# Reading an antibody interface, one side chain at a time

We began with an antibody Fv modelled against the helices and loops of UPF0346 protein SAMN02745116_01507, from Bacilli. Every structure and binding change here was a model's prediction, not a measurement.

The target: MGRSFYHYLMSERNPKGHTTASVLANLVDKDISFPKHSEEYEEVSSYLELEGYLPSMSLFDEVWAEYLEKNK

The starting design: VH: EVQLVQSGAEVKKPGASVKVSCKASGYDFTFDYIHWVRQAPGQGLEWIGYILPLLDAATYRRKFQGRVTMTADTSTSTVYMELSSLRSEDTAVYYCARRGSIYTHFDYWGQGTLVTVSS VL: DVQVTQSPSSLSASVGDRVTITCRSSQSISYSDRKRDRSWYLHKPGKAPQLLIYEASNRASGVPDRFSGSGSGTDFTLTISSLQPEDFATYYCQQQRRTTWTFGQGTKVEIK

Structure prediction before any mutation:
């Protein structure tokens, strides 16, 4: 098993990046309440759905797919 | 200093479209949100939707789905809201407002744009 | 979408009075008890709305001490401890839930 989703996002952090992953990473970096140890899709997706960071959850699903691919 | 400057007042006929601009300055436009809110004469504030400019991604209140489109031009730090199939009840002052990254409140507001729809 | 109802819809008061405005969510799902999702705005004719209170109880920069916010669950209040002439305005509560923002219908405060 690789990293938590949070730790994956921090590796994708880029202040000048325009990818969905870098945008989400920059938002999550500012959020002290984020579930930083989670590797569970449902826990992370439920959290993000409530916070309204992304206009649609399809954007999150793209980032989650990248996370799974890179954590093989 | 953070500023949101909107385009000028518009007069439109029913069935037309209107496109209102909101130019942001004084902050990093790409990591915050722009919301649109309107107020019809004698009515309260009504939320329309928002855009995340960096991803050019928006969501809209269900009532406006299909009639509103929000877009962003990051090279000019400008957001646009277009409302189509205008009706007389769309007469309102339209405001853009900034929502900071992880926050849920609107800290800076544009000056408002009066859109009048009349025959 | 979540319904947000303010009470009262209008009131008349004298300078120095204590004014309380209540905002209630019609929410059947427990998201309505989140404090960070609540804010209050002041709106005067011809001006843009102005943030007063965010996250239920925090005063925005430059907002006088006489304004306070409180509440939990589905009920949130804005209190003006001693009404001043410049407080004549319409007040709106606002709630965020998921990707939706909802304003209450507004409370018009008129000075006698």
């Amino acid at each position: 098993m690789g990293r938590s989703f949070y730790h994956y996002l921090m590796s994708e952090r880029n202040p000048k990046g325009h990818t969905t992953a870098s945008v989400l990473a920059n938002l999550v970096d500012k959020d002290i309440s984020f579930p930083k140890h989670s590797e569970e899709y449902e826990e992370v997706s439920s959290y993000l759905e409530l916070e309204g960071y992304l206009p649609s959850m399809s954007l999150f699903d793209e980032v989650w797919a990248e996370y799974l691919e890179k954590n093989k | 200093e953070v500023q949101l400057v909107q385009s000028g007042a518009e007069v439109k006929k029913p069935g037309a479209s209107v496109k209102v601009s909101c130019k942001a300055s004084g902050y990093d436009f790409t990591f915050d949100y722009i919301h649109w809110v309107r107020q019809a004469p004698g009515q309260g504030l009504e939320w329309i939707g928002y855009i995340l400019p960096l991803l050019d991604a928006a969501t809209y209140r269900r009532k406006f789905q299909g009639r509103v489109t929000m877009t962003a031009d990051t090279s000019t730090s400008t957001v646009y809201m277009e409302l189509s199939s205008l009706r007389s009840e769309d007469t309102a002052v339209y405001y853009c407002a900034r929502r900071g990254s992880i926050y849920t409140h609107f800290d800076y507001w544009g000056q408002g744009t009066l859109v009048t729809v009349s025959s | 979408d979540v319904q947000v109802t303010q009470s009262p819809s209008s009131l008349s008061a004298s300078v120095g009075d204590r004014v309380t405005i209540t905002c209630r969510s019609s929410q059947s799902i427990s998201y309505s008890d989140r404090k960070r999702d609540r804010s209050w705005y002041l709106h005067k004719p011809g001006k843009a709305p102005q943030l007063l209170i965010y996250e239920a109880s925090n005063r925005a920069s430059g907002v006088p001490d006489r304004f306070s916010g409180s509440g939990s669950g589905t009920d949130f209040t804005l209190t003006i401890s001693s009404l001043q002439p410049e407080d004549f305005a319409t007040y709106y509560c606002q709630q965020q839930r998921r990707t939706t923002w909802t304003f209450g219908q507004g409370t018009k405060v008129e000075i006698k």

HC and LC mark the binder's heavy and light chains, each numbered sequentially; residues without a chain label belong to the target.

The heavy chain did the packing. Its second binding loop, CDR-H2, lay against His18, Thr20, Val23 and Pro55, while CDR-H3 rested on Leu27, Lys30, Asp31 and Tyr53. Light-chain arginines formed salt bridges with Glu49 and Glu51. Each round was compared with the baseline, the best design up to that point.

## Round 1

We start in CDR-H2, with HC threonine 59 to methionine. Of the two designs, the baseline was predicted to be by far the better binder. Threonine had packed against Pro55, and the variant could not be placed reliably on the target. A longer side chain may not have fitted there.

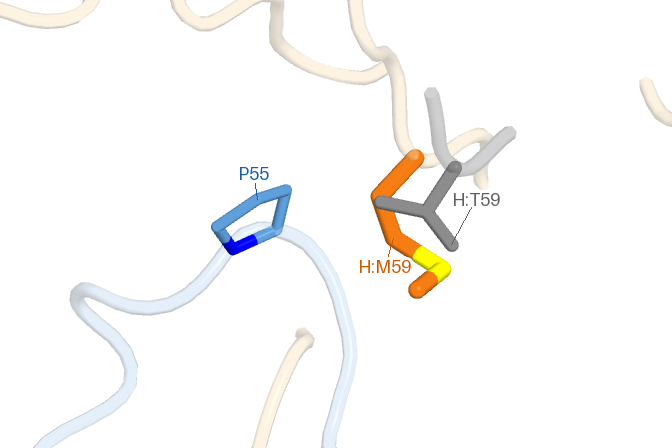
HC threonine 59 (gray) to methionine (orange), with the target's Pro55 in blue. In every panel, a dashed line is a polar contact in that particular model; a bond that most other predictions lack is treated as absent in the text.

## Round 2

Next came HC isoleucine 102 to valine, in CDR-H3. With valine in place, modelled binding was far weaker than the baseline's. Isoleucine had touched Leu27, Lys30, Asp31 and Tyr53. Valine, one carbon smaller, perhaps could not span them, though the variant's position was too uncertain to tell.

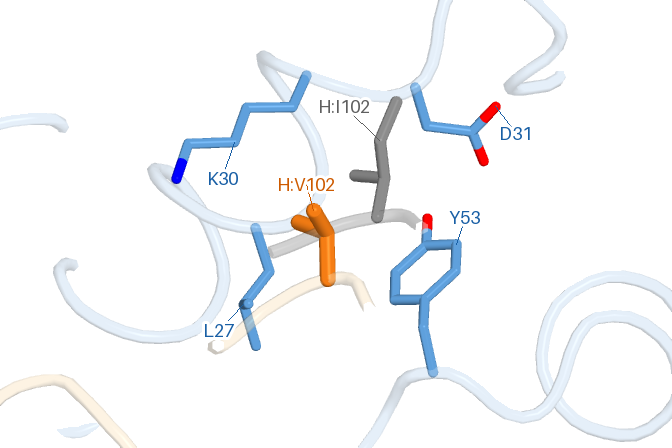
HC isoleucine 102 to valine, with Leu27, Lys30, Asp31 and Tyr53.

## Round 3

Back in CDR-H2, the substitution was HC leucine 54 to valine. Affinity was estimated to be far higher, and this variant became the baseline.

Both side chains packed against His18 and Val23, so look at their surroundings. HC Tyr50 gained a hydrogen bond to the target's Leu54 backbone, and HC Phe31 traded Pro15 and Asn26 for Lys16. The shorter side chain may have let the loops settle more favorably.

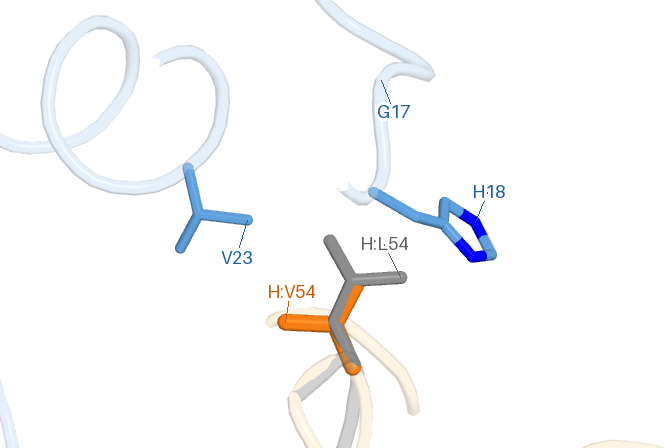
HC leucine 54 to valine, with Gly17, His18 and Val23.

## Round 4

In CDR-H1 came HC tyrosine 33 to phenylalanine. Its predicted affinity came out ahead of the baseline's, and it was carried forward.

Tyrosine had packed against Tyr53 and hydrogen-bonded to its backbone. Phenylalanine, lacking the hydroxyl, met Leu27 instead, and HC Leu55 reached Leu59. The new nonpolar packing plausibly outweighed that bond and a few contacts lost elsewhere.

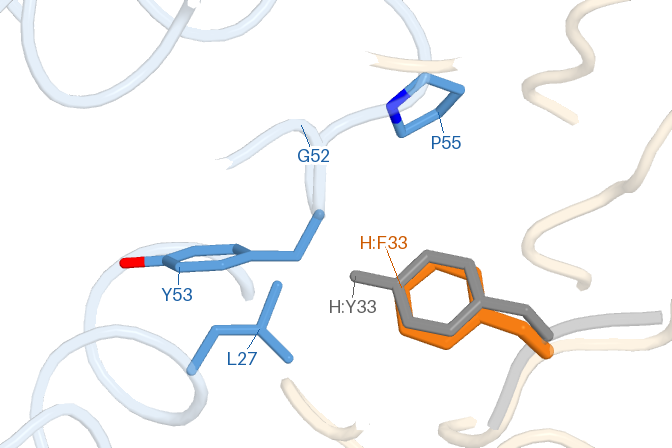
HC tyrosine 33 to phenylalanine, with Leu27, Gly52, Tyr53 and Pro55.

## Round 5

In CDR-L3, the substitution was LC glutamine 96 to arginine. Computed affinity held steady, so the baseline stayed. Glutamine had hydrogen-bonded to the Glu51 backbone. Arginine did too, while also bonding to the Leu50 backbone and packing against Glu51. Notice that the added contacts brought no clear gain.

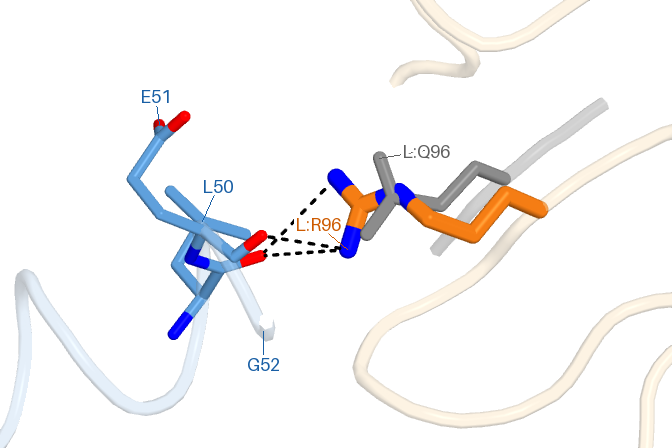
LC glutamine 96 to arginine, with Leu50, Glu51 and Gly52.

## Round 6

This round paired HC alanine 58 to valine, in CDR-H2, with HC isoleucine 102 to proline. Between variant and baseline, the prediction strongly favored the baseline.

Alanine had only grazed Pro55, and valine found no lasting contact. Proline kept Lys30 but let go of Leu27, Asp31 and Tyr53. That loss looked the likelier cause, though neither substitution was tried alone.

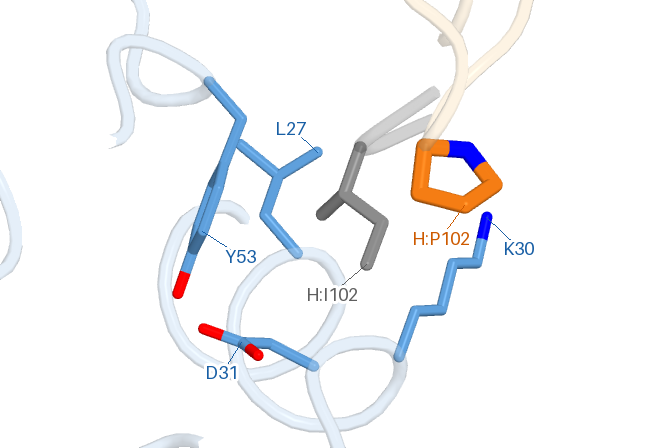
HC isoleucine 102 to proline, with Leu27, Lys30, Asp31 and Tyr53.

## Round 7

HC leucine 55 to asparagine came together with LC arginine 98 to glutamate. With both in place, binding was expected to be much weaker than the baseline's.

The leucine had covered Thr20, Val23 and Leu59, while the arginine had hovered near Glu49 and Glu51. No dependable arrangement emerged for the variant. A polar group on a largely nonpolar patch, or an acid beside other acids, could each have been responsible.

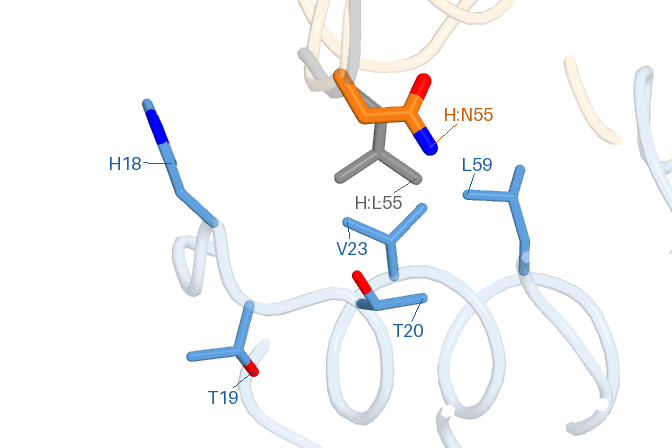
HC leucine 55 to asparagine, overlaid on the earlier design's pose, with Thr20, Val23 and Leu59.

## Round 8

In CDR-H3 came HC serine 101 to proline. Affinity was estimated to be far below the baseline's. Proline packed against Leu27 and Lys30, which serine had only brushed, but neighboring HC Ile102 lost Leu27. Proline restricts the backbone, and it may have pulled that neighbor out of position.

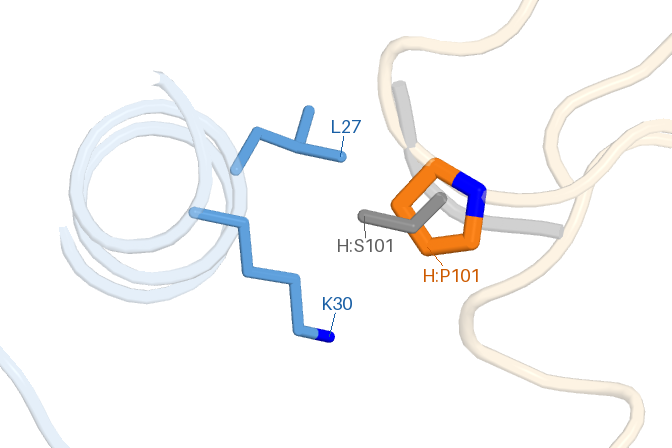
HC serine 101 to proline, with Leu27 and Lys30.

## Round 9

Next door, the substitution was HC isoleucine 102 to glycine. Its modelled affinity came out far behind the baseline's. Packing across Leu27, Lys30, Asp31 and Tyr53 dwindled to a faint touch on Leu27. Removing the side chain probably left that surface uncovered and loosened the loop.

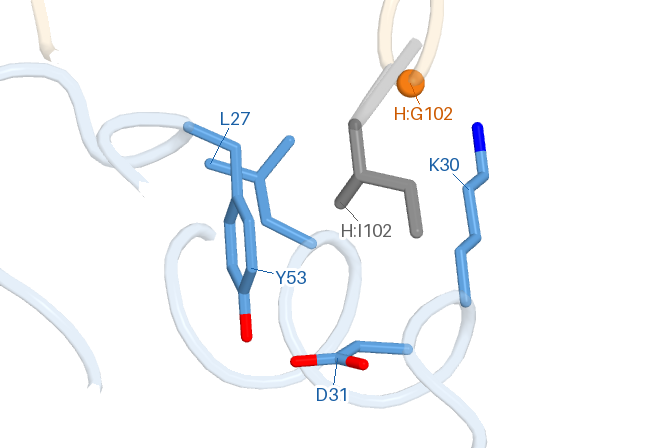
HC isoleucine 102 to glycine, with Leu27, Lys30, Asp31 and Tyr53.

## Round 10

In CDR-H1 came HC threonine 30 to asparagine. Predicted affinity held steady, and the baseline remained. Both small polar residues merely skimmed His18, so there was apparently little to disturb.

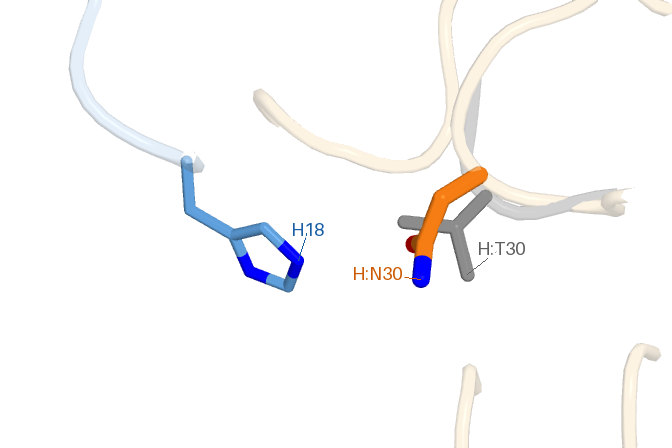
HC threonine 30 to asparagine, with His18.

## Round 11

This round combined LC glutamine 96 to arginine with LC tryptophan 101 to arginine, both in CDR-L3. Of the two designs, the variant was the better predicted binder, and it became the baseline.

LC Arg96 repeated its round 5 contacts. The tryptophan had scarcely reached Gly52, and its replacement made no consistent contact. Elsewhere, LC Arg98 gained packing and a salt bridge with Glu49, and HC Arg99 hydrogen-bonded to the Tyr53 backbone.

Because LC Arg96 alone had been neutral, the gain appeared to need LC Arg101, by itself or in partnership. Its effect was presumably indirect, perhaps reshaping the loop or adding positive charge near an acidic stretch.

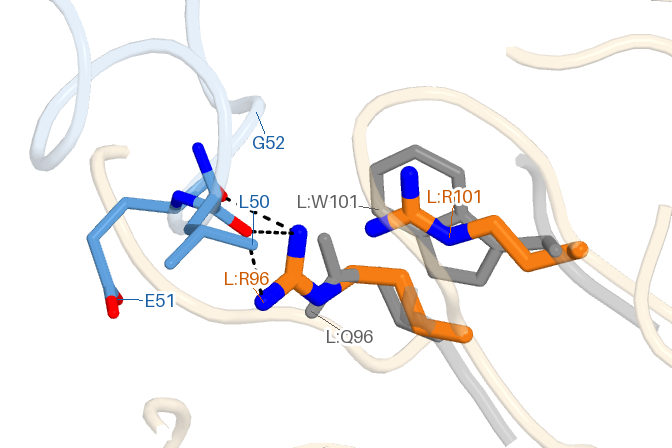
LC glutamine 96 to arginine and LC tryptophan 101 to arginine, with Leu50, Glu51 and Gly52.

## Round 12

Next came HC phenylalanine 33 to lysine. With lysine in place, computed binding was weaker than the baseline's. The ring had by now packed against both Leu27 and Tyr53, which lysine hardly met, and HC Tyr50 lost its hydrogen bonds to the Gly52 and Leu54 backbones. A flexible, charged side chain seemed ill suited to this nonpolar spot.

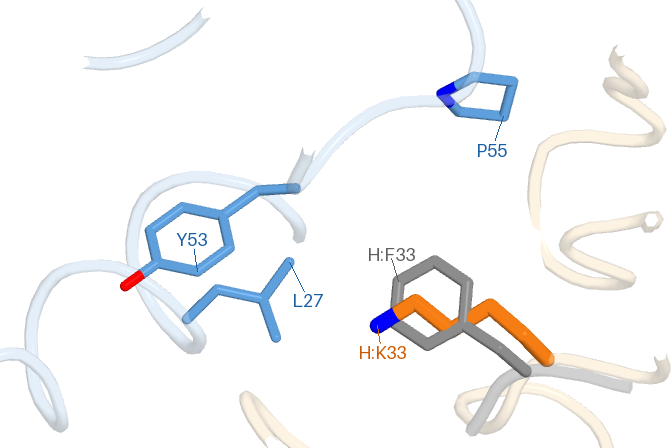
HC phenylalanine 33 to lysine, with Leu27, Tyr53 and Pro55.

## Round 13

HC isoleucine 102 to glycine was paired with LC arginine 96 to alanine. Estimated affinity was far lower than the baseline's, and the variant's placement was uncertain. Gone were the side chains that had covered the Leu27 patch and bonded to the Leu50 and Glu51 backbones. Glycine alone had been costly in round 9, so alanine's share remained unknown.

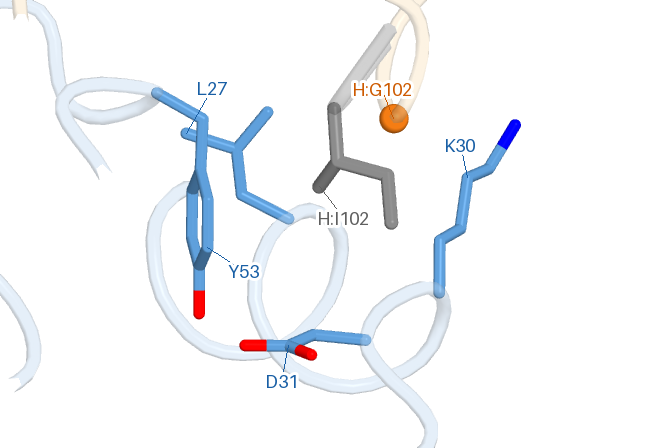
HC isoleucine 102 to glycine, with Leu27, Lys30, Asp31 and Tyr53.

## Round 14

In CDR-H1, HC aspartate 28 to glycine accompanied HC phenylalanine 33 to aspartate. Predicted affinity fell far behind the baseline's, with no trustworthy complex to inspect. The first substitution removed Lys16's salt-bridge partner, and the second put a charge where a ring had met Leu27 and Tyr53. Either could have hurt.

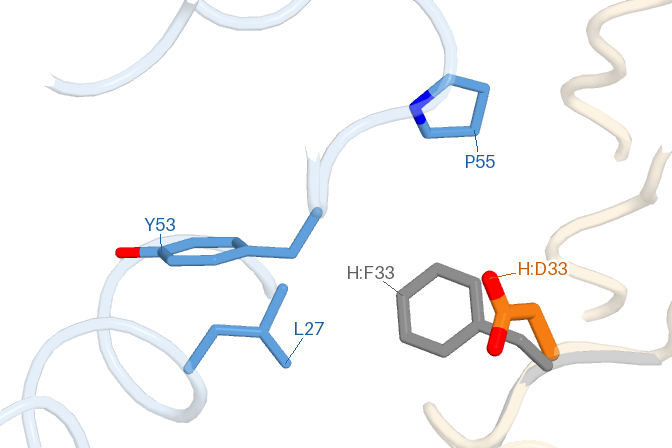
HC phenylalanine 33 to aspartate, overlaid on the earlier design's pose, with Leu27, Tyr53 and Pro55.

## Round 15

In CDR-L3 came LC arginine 96 to tyrosine. Modelled affinity held steady, and arginine stayed. Tyrosine hydrogen-bonded to the backbones of Glu51 and Gly52, rather than Leu50 and Glu51, and packed against both partners. This suggested that the position did not need a positive charge.

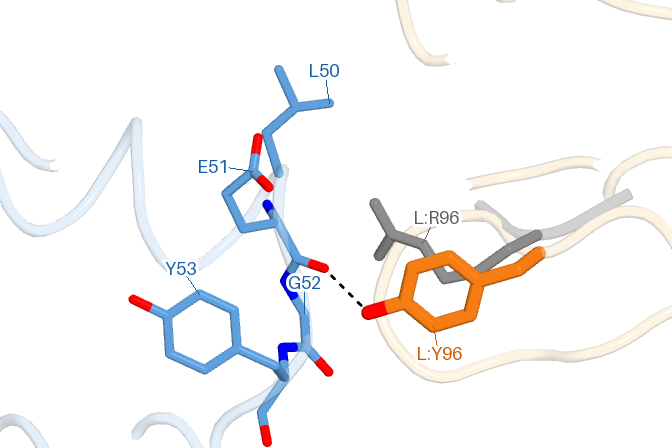
LC arginine 96 to tyrosine, with Leu50, Glu51, Gly52 and Tyr53.

## Round 16

In CDR-L1, the substitution was LC tyrosine 31 to leucine. Neither design was predicted to be the clearly better binder, so the baseline stood. Tyrosine had rested against Leu50, whereas leucine made no persistent contact. That packing was apparently dispensable.

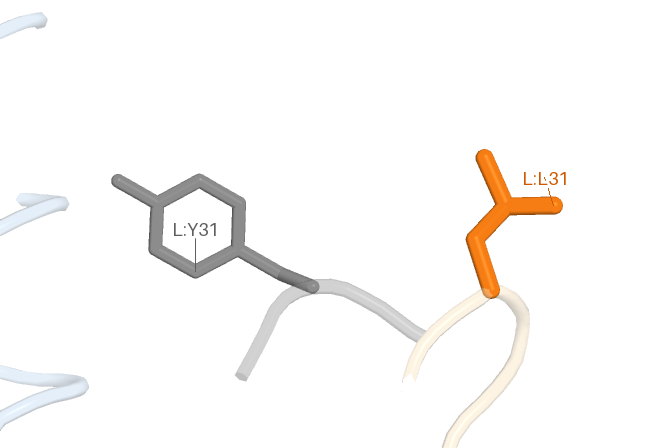
LC tyrosine 31 to leucine, with the old binder overlaid on the new pose and no target residue near enough to draw.

## Round 17

In CDR-H1 came HC threonine 30 to histidine. With histidine in place, expected binding was about the same as the baseline's, and threonine stayed. The ring packed against His18, which threonine had only skimmed, but closer contact here seemed to count for little.

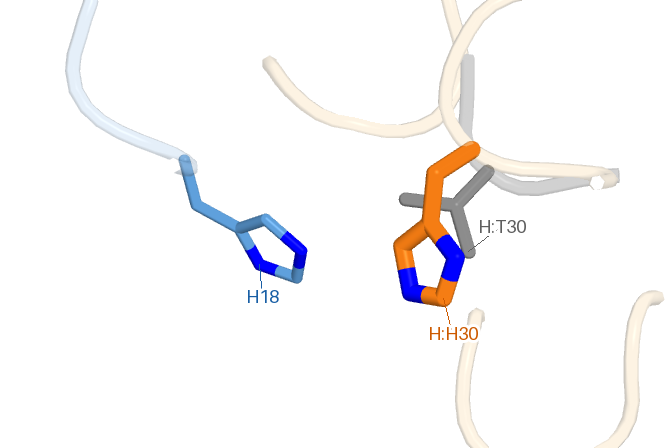
HC threonine 30 to histidine, with His18.

## What this target asked of a binder

The best design overall came from round 11 and was predicted to bind far better than the start, with a confidently modelled interface. It carried HC Phe33, HC Val54, LC Arg96 and LC Arg101.

Its sequence: VH: EVQLVQSGAEVKKPGASVKVSCKASGYDFTFDFIHWVRQAPGQGLEWIGYILPVLDAATYRRKFQGRVTMTADTSTSTVYMELSSLRSEDTAVYYCARRGSIYTHFDYWGQGTLVTVSS VL: DVQVTQSPSSLSASVGDRVTITCRSSQSISYSDRKRDRSWYLHKPGKAPQLLIYEASNRASGVPDRFSGSGSGTDFTLTISSLQPEDFATYYCQQRRRTTRTFGQGTKVEIK

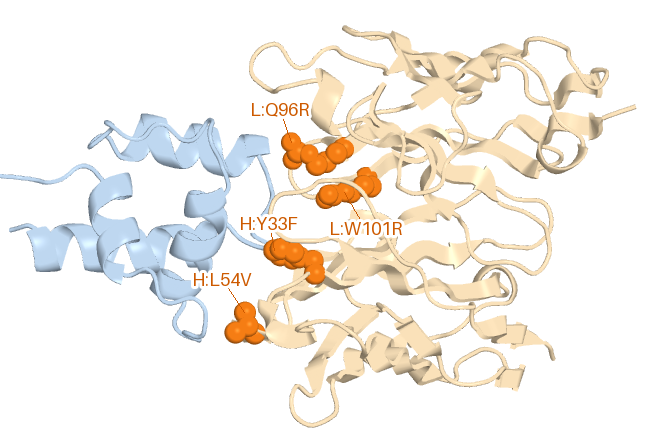
The whole final complex, with the target pale blue, the binder pale orange and side chains that differ from the start as orange spheres.

So what did the predictions favor? On the heavy chain, they favored nonpolar side chains of the right size. HC Ile102 spanned Leu27, Lys30, Asp31 and Tyr53, and even valine was a poor stand-in. HC Phe33 suited Leu27 and Tyr53, while compact HC Val54 suited His18 and Val23. Around them, HC Leu55 covered Thr20, Val23 and Leu59, and HC Tyr50 and HC Thr59 lay against Pro55.

On the light chain, they favored arginines around the acidic stretch, with LC Arg36 pairing with Glu51, LC Arg98 with Glu49, and LC Arg101 apparently helping indirectly. LC position 96 accepted glutamine, arginine or tyrosine, each hydrogen-bonding to the target's backbone. HC position 30 and LC position 31 also tolerated the changes tried.

The predictions argued against shrinking HC Ile102, placing proline at HC position 101, methionine at HC position 59 or a charge at HC position 33. Less certainly, because the two were tried only together, they argued against making HC Leu55 polar or LC Arg98 acidic.